How does a protein grip a surface crowded with carboxylates? This site, on a cohesin domain-containing protein from Chloroflexota, mixed acidic side chains with hydrophobic patches and exposed backbone. Any partner had to compensate for the water it displaced from those polar groups.

The target sequence: MQGTHFTVSYHTAGNLAANHSFIFKVPFDCQLIGVSAAASNASSGILDVGYTGALEAYVLNMDVGDSSVAAILDEPGDFVDDNFPHIAALTNIICTLDYDGAGGTAASDFTLVLTFTEG

The starting binder, a nanobody: QVQLAESGGGLVQPGGSLRLSCSASGGKFKHLIMGWYRQAPGKQRELVASIGPRDYGRTNYADSVKGRFTISRDNVEKRVYLEMNNLKPEDTAVYYCNALRGRINYWGQGTQVTVSS

Here is the predicted structure of the unmutated complex.
Amino acid sequence: MQGTHFTVSYHTAGNLAANHSFIFKVPFDCQLIGVSAAASNASSGILDVGYTGALEAYVLNMDVGDSSVAAILDEPGDFVDDNFPHIAALTNIICTLDYDGAGGTAASDFTLVLTFTEG
Amino acid sequence: QVQLAESGGGLVQPGGSLRLSCSASGGKFKHLIMGWYRQAPGKQRELVASIGPRDYGRTNYADSVKGRFTISRDNVEKRVYLEMNNLKPEDTAVYYCNALRGRINYWGQGTQVTVSS
Repeated sequence: MQGTHFTVSYHTAGNLAANHSFIFKVPFDCQLIGVSAAASNASSGILDVGYTGALEAYVLNMDVGDSSVAAILDEPGDFVDDNFPHIAALTNIICTLDYDGAGGTAASDFTLVLTFTEG
Repeated sequence: QVQLAESGGGLVQPGGSLRLSCSASGGKFKHLIMGWYRQAPGKQRELVASIGPRDYGRTNYADSVKGRFTISRDNVEKRVYLEMNNLKPEDTAVYYCNALRGRINYWGQGTQVTVSS
């Protein structure tokens, strides 16, 4: 079977002043195969990706990226268990952005793209 | 949980060098943001250097140590290092290893560095 790829994306404009959470469900089994994150400035923002009760289960401490260069996680070793995470249907997926890395430079114009394959 | 143990502190003359080591136990080392902080008597704990997770993690240094100190990590042996060169009396402090897991900071017990003639 050819794998179907799809993305979930999020963007928030402006200078961030607080941490953010982005929450969604996928209604079928899937595998997370890519995470891309960027801010418009050189920020200290840090992203975790997980699910209810385990906010860093898939991705821990992803750097949001430097000005004009998005960060990407796209190899099995980039993920917490050294594998592309398998995610059961209807898992409450939670992305948590620490907007300034606990006292660093706040992210501006944050963009997040998660790439999945169905199955 | 993350547990951290520092070593390598000591007494050194001005202009000398030391290498601090921090060993980590507990999960997910290669994904932790690691750092070194220091605290001199009567002062607040301050960041000295930090290093981002995985391979090629971004490094950051306090202005007072740029060009003299180098942070590095070994994800296989679960260690982080601080190479300190051209030491000055104002570098005298207790140095603490730090690990950031998500929003939780973990700290070692500290190692004393004393720079005096």

All structures and outcomes here came from computation, not from an assay. Numbering runs sequentially along each chain, without an antibody scheme. Each mutant was built from and compared with the best design so far, which we'll call the reference.

## Positions 30 and 54

We began with K to R at position 30 in CDR1 and R to Y at position 54 in CDR2. Predicted affinity fell sharply. K30 had paired with target D82 and hydrogen-bonded to the target's G77 backbone, while R54 had bonded to the backbone of target L60 and N61. The mutant could not be placed reliably, so its contacts were unknown.

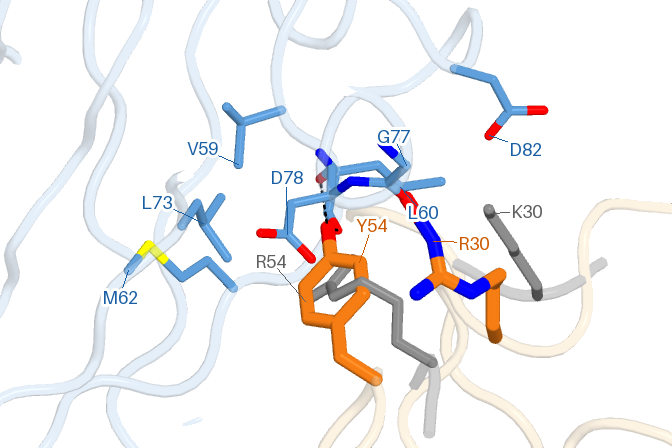
R to Y at 54 and K to R at 30 near target L60, G77, D78 and D82, with old side chains gray, new ones orange and target residues blue. Throughout, dashed lines are the polar contacts of just the one model drawn; the text counts only contacts that most of the models share.

## Positions 56 and 101

Next came Y to D at position 56 in CDR2 and R to Y at position 101 in CDR3, and this mutant ranked better. Position 56 made no stable contact either way. At 101, a salt bridge to target E56 gave way to a ring lying against E56 and L60. Perhaps covering that patch was worth more than an exposed ion pair. Both mutations entered the reference.

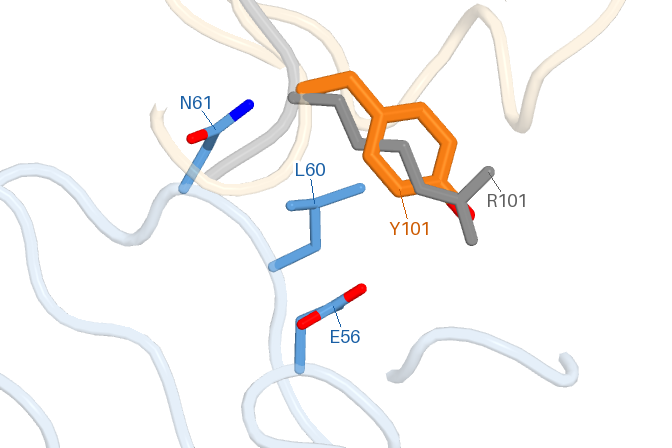
R to Y at 101 beside target E56, L60 and N61.

## Positions 28 and 54

K to Y at position 28 in CDR1, with R to G at position 54, was predicted to be very harmful. K28 had rested on target V80 and paired with D81, and glycine could not replace R54's reach toward the target backbone. No convincing complex emerged, and two positive charges were gone.

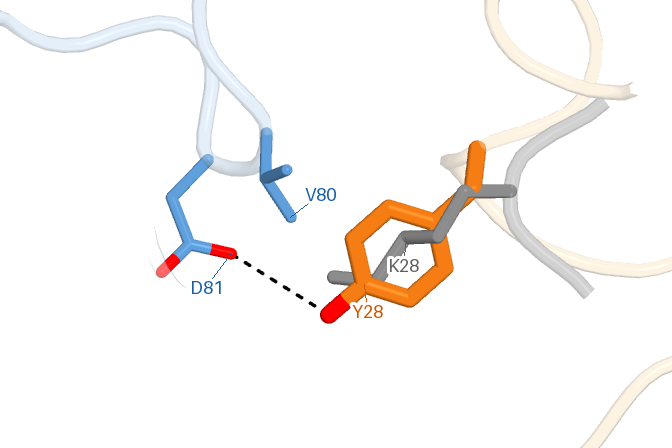
K to Y at 28 beside target V80 and D81.

## Positions 28 and 101

With K to R at position 28 and Y to R at position 101, predicted affinity fell. R28 reproduced lysine's contacts, and R101 recovered the salt bridge to target E56. That suggested again that tyrosine suited 101 better, even beside an acid.

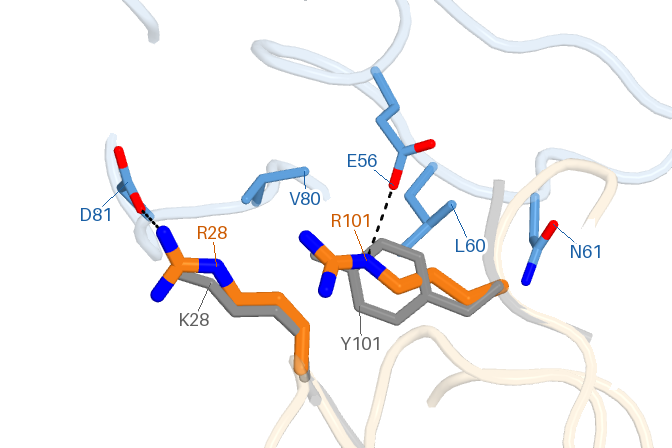
K to R at 28 and Y to R at 101 near target E56, L60, V80 and D81.

## Positions 101 and 103

Two CDR3 mutations, Y to K at position 101 and R to F at position 103, ranked worse. Lysine kept target L60 but lost E56. Phenylalanine touched target N19 and D98 as well as arginine's partner T96, so broader contact there did not ensure a gain.

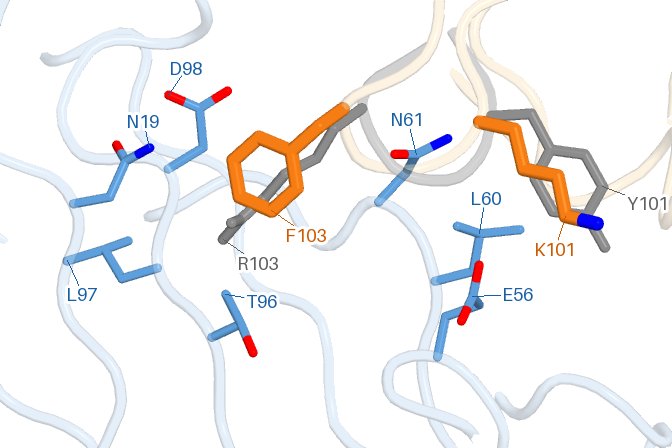
R to F at 103 and Y to K at 101 near target N19, E56, L60, T96 and D98.

## Positions 33 and 101

I to Q at position 33 in CDR1 and Y to W at position 101 brought a steep drop in predicted affinity. I33 had nestled against target I46 and N61, which glutamine only grazed. Tryptophan held target L60 but not E56. A polar amide was plausibly a poor match for the target's isoleucine.

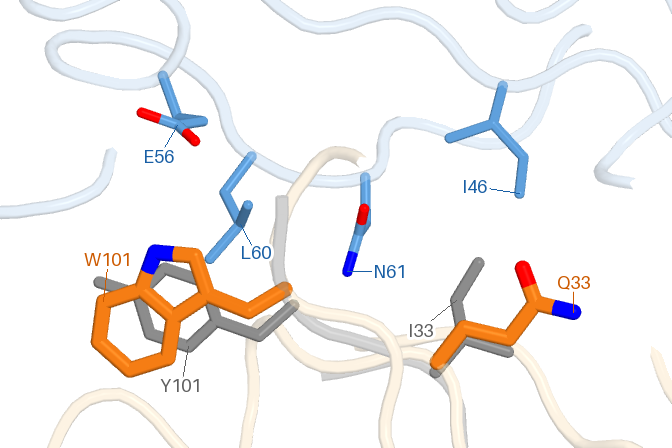
Y to W at 101 and I to Q at 33 near target I46, E56, L60 and N61.

## Positions 33 and 101 again

The mutant with I to V at position 33 and Y to T at position 101 ranked far worse. Its binding mode was unresolved. Both side chains had shrunk, perhaps leaving target I46 and L60 poorly covered.

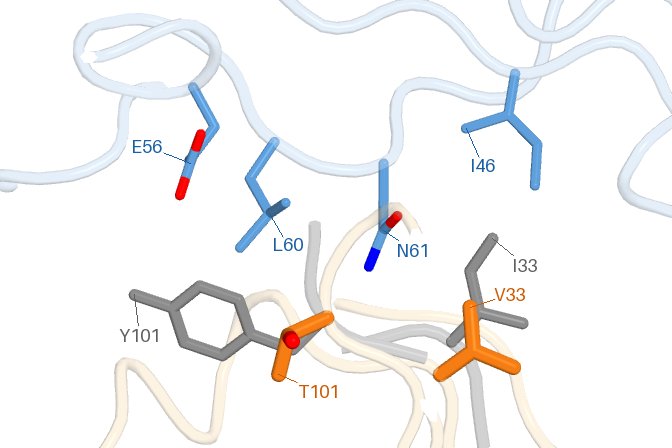
I to V at 33 and Y to T at 101 near target I46, E56, L60 and N61.

## Positions 54 and 102

R to S at position 54, with G to N at position 102 in CDR3, was predicted to be strongly harmful. There was no dependable structure to inspect. Serine was probably too short for R54's backbone bond, and asparagine added bulk where glycine had skimmed target D48 and L60.

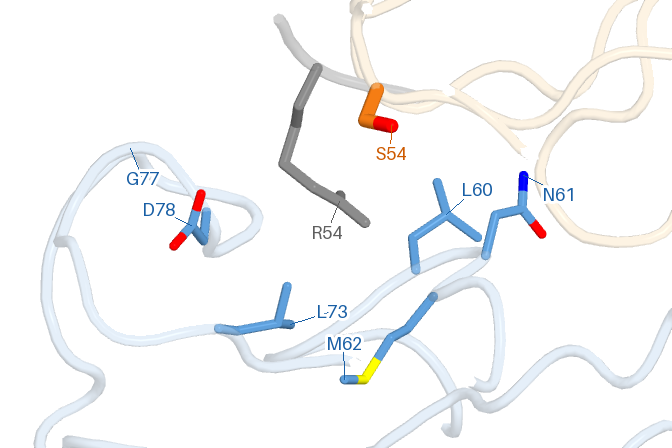
R to S at 54 near target L60, N61 and D78.

## Positions 28 and 30

Predicted affinity plunged with K to W at position 28 and K to N at position 30. The lysines had paired with target D81 and D82, and neither replacement could form a salt bridge. Losing both may explain why no clear placement was found.

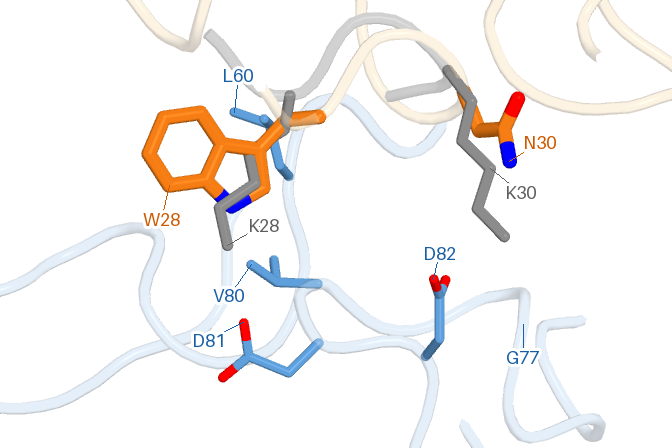
K to W at 28 and K to N at 30 near target G77, V80, D81 and D82.

## Positions 28 and 54 again

K to V at position 28 and R to E at position 54 ranked much worse. Again the complex was uncertain. Valine could not pair with target D81, and glutamate put a negative charge where arginine had lain against target D78, probably inviting repulsion.

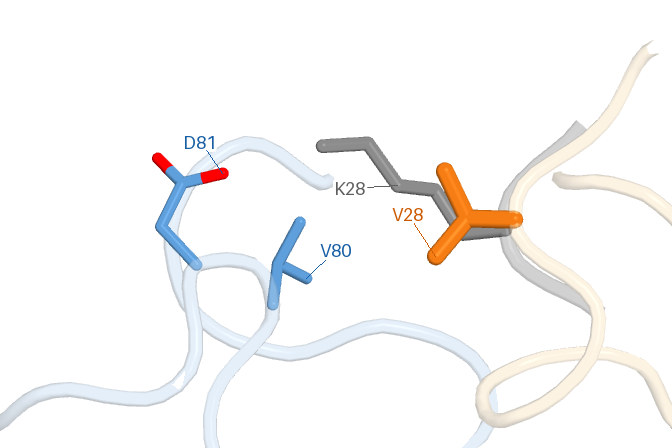
K to V at 28 beside target V80 and D81, with the mutant laid onto the earlier design's pose.

## Positions 102 and 103

G to P at position 102 and R to F at position 103 were together predicted to be highly harmful. No reliable arrangement appeared. F103 had earlier been compatible with a defined interface against target T96, so suspicion fell on proline, which restricts the backbone and lacks an amide hydrogen.

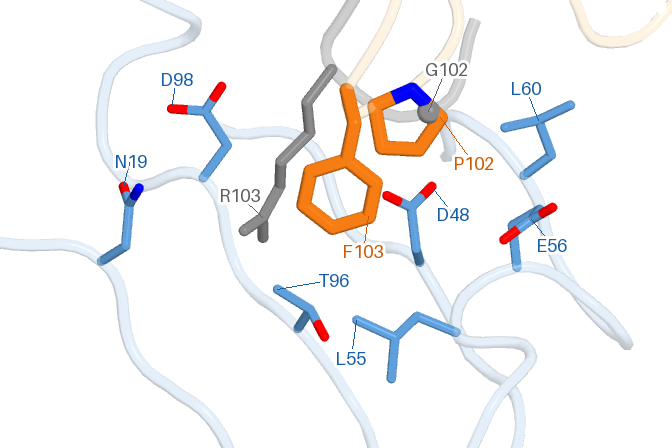
G to P at 102 and R to F at 103 near target D48, L60, T96 and D98.

## Positions 28 and 104

For K to H at position 28 and I to T at position 104 in CDR3, predicted affinity rose. Histidine gave up the salt bridge to target D81, stayed against V80 and hydrogen-bonded to its backbone. Position 104 had no lasting contact before or after, while binder G102 regained a backbone bond to target N61 that the starting design had made. The D81 pairing thus appeared dispensable, and this mutant became the reference.

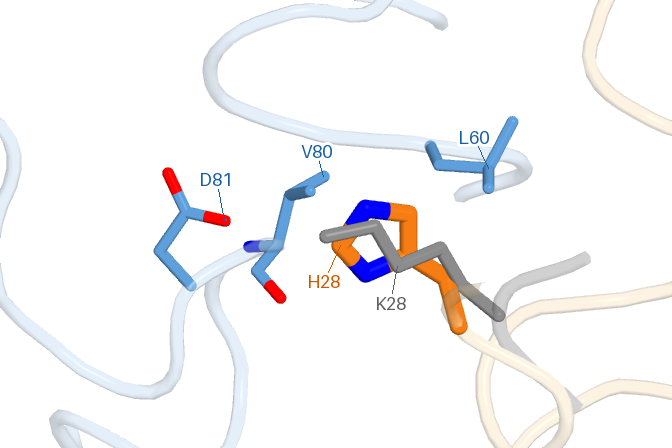
K to H at 28 near target L60, V80 and D81.

## Positions 32 and 102

L to F at position 32 in CDR1 and G to D at position 102 ranked far worse. Both residues at 32 merely brushed the target. Aspartate lost glycine's bond to target N61 and pressed against target E56, acid against acid, while binder Y101 lost its hold on E56. That repulsion was the likelier cause.

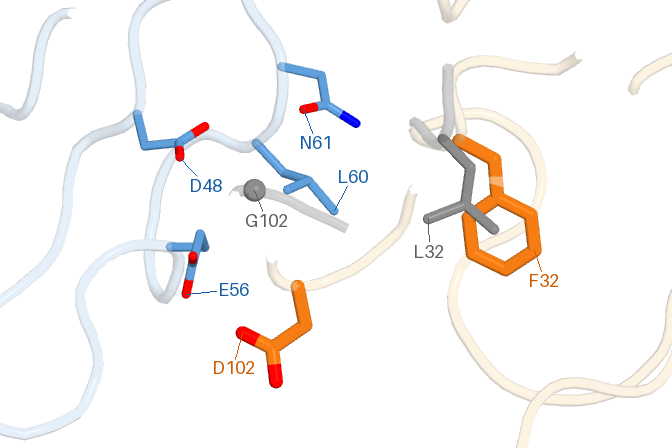
G to D at 102 and L to F at 32 near target D48, E56, L60 and N61.

## Positions 58 and 100

R to W at position 58 in CDR2 and L to R at position 100 in CDR3 were predicted to be helpful. Tryptophan traded arginine's links to target S43 and D66 for packing and a hydrogen bond with D63. R100 kept leucine's backbone bond to target N61, and also lay on I46, paired with D98 and bonded to the target's G101 backbone. Arginine's long stem and charged tip seemed well matched to that mixed surface. Both mutations were carried forward, although binder D56 now sat near the like-charged target D63.

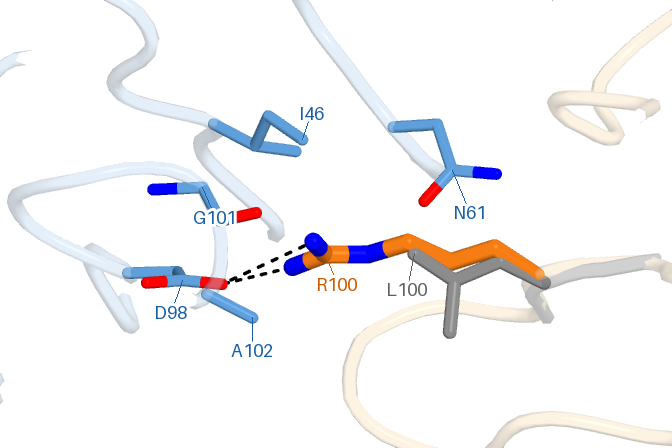
L to R at 100 near target I46, N61, D98 and G101.

## Positions 53 and 101

P to Q at position 53 in CDR2 and Y to W at position 101 lowered predicted affinity. Glutamine bonded to the backbone of target N61, which proline had scarcely touched, and tryptophan kept tyrosine's partners. Binder H31 lost contact with target V80, but otherwise the contacts offered little explanation.

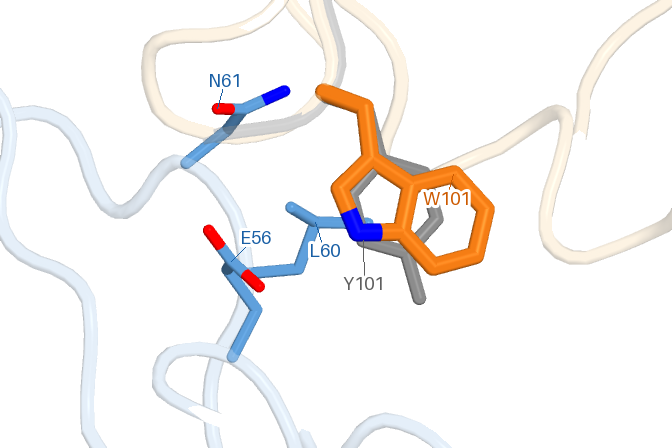
Y to W at 101 beside target E56, L60 and N61.

## Positions 58 and 100 again

W to K at position 58 and R to L at position 100 ranked much worse. Lysine found no consistent partner, abandoning target D63, and leucine kept only the backbone bond to target N61. Those losses presumably outweighed relief of the repulsion between binder D56 and target D63.

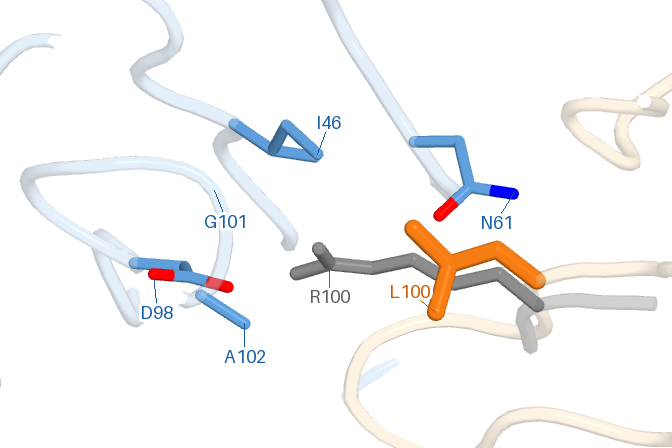
R to L at 100 near target I46, N61, D98 and G101.

## What this target wants

The best design carried H28, D56, W58, R100, Y101 and T104. It ranked far better than the start, with a confidently predicted interface.

Its sequence: QVQLAESGGGLVQPGGSLRLSCSASGGHFKHLIMGWYRQAPGKQRELVASIGPRDDGWTNYADSVKGRFTISRDNVEKRVYLEMNNLKPEDTAVYYCNARYGRTNYWGQGTQVTVSS

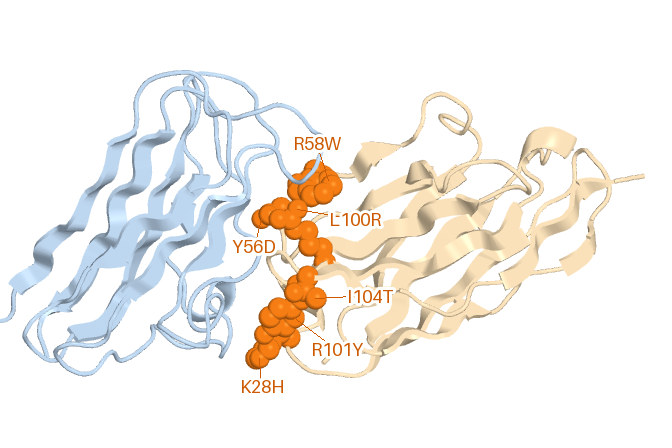
The final complex, with the target pale blue, the binder pale orange and side chains that differ from the start as orange spheres.

Because mutations came in pairs, individual preferences remain inferences. The predictions favored a binder gathered around target L60 and N61, with backbone bonds to N61 from binder positions 31, 100 and 102. They favored positive side chains that also reach the target backbone: K30 by target D82, R54 by D78 and R100 by D98. Elsewhere they favored packing, with binder H28 and H31 on target V80, I33 on I46, W58 on D63 and Y101 across E56 and L60.

The predictions argued against replacing R54 or G102, especially with acids, against smaller or polar side chains at 33, and against removing both CDR1 lysines together. Even on this acidic surface, they did not reward every salt bridge: at 28, 58 and 101, the favored design had a ring in its place.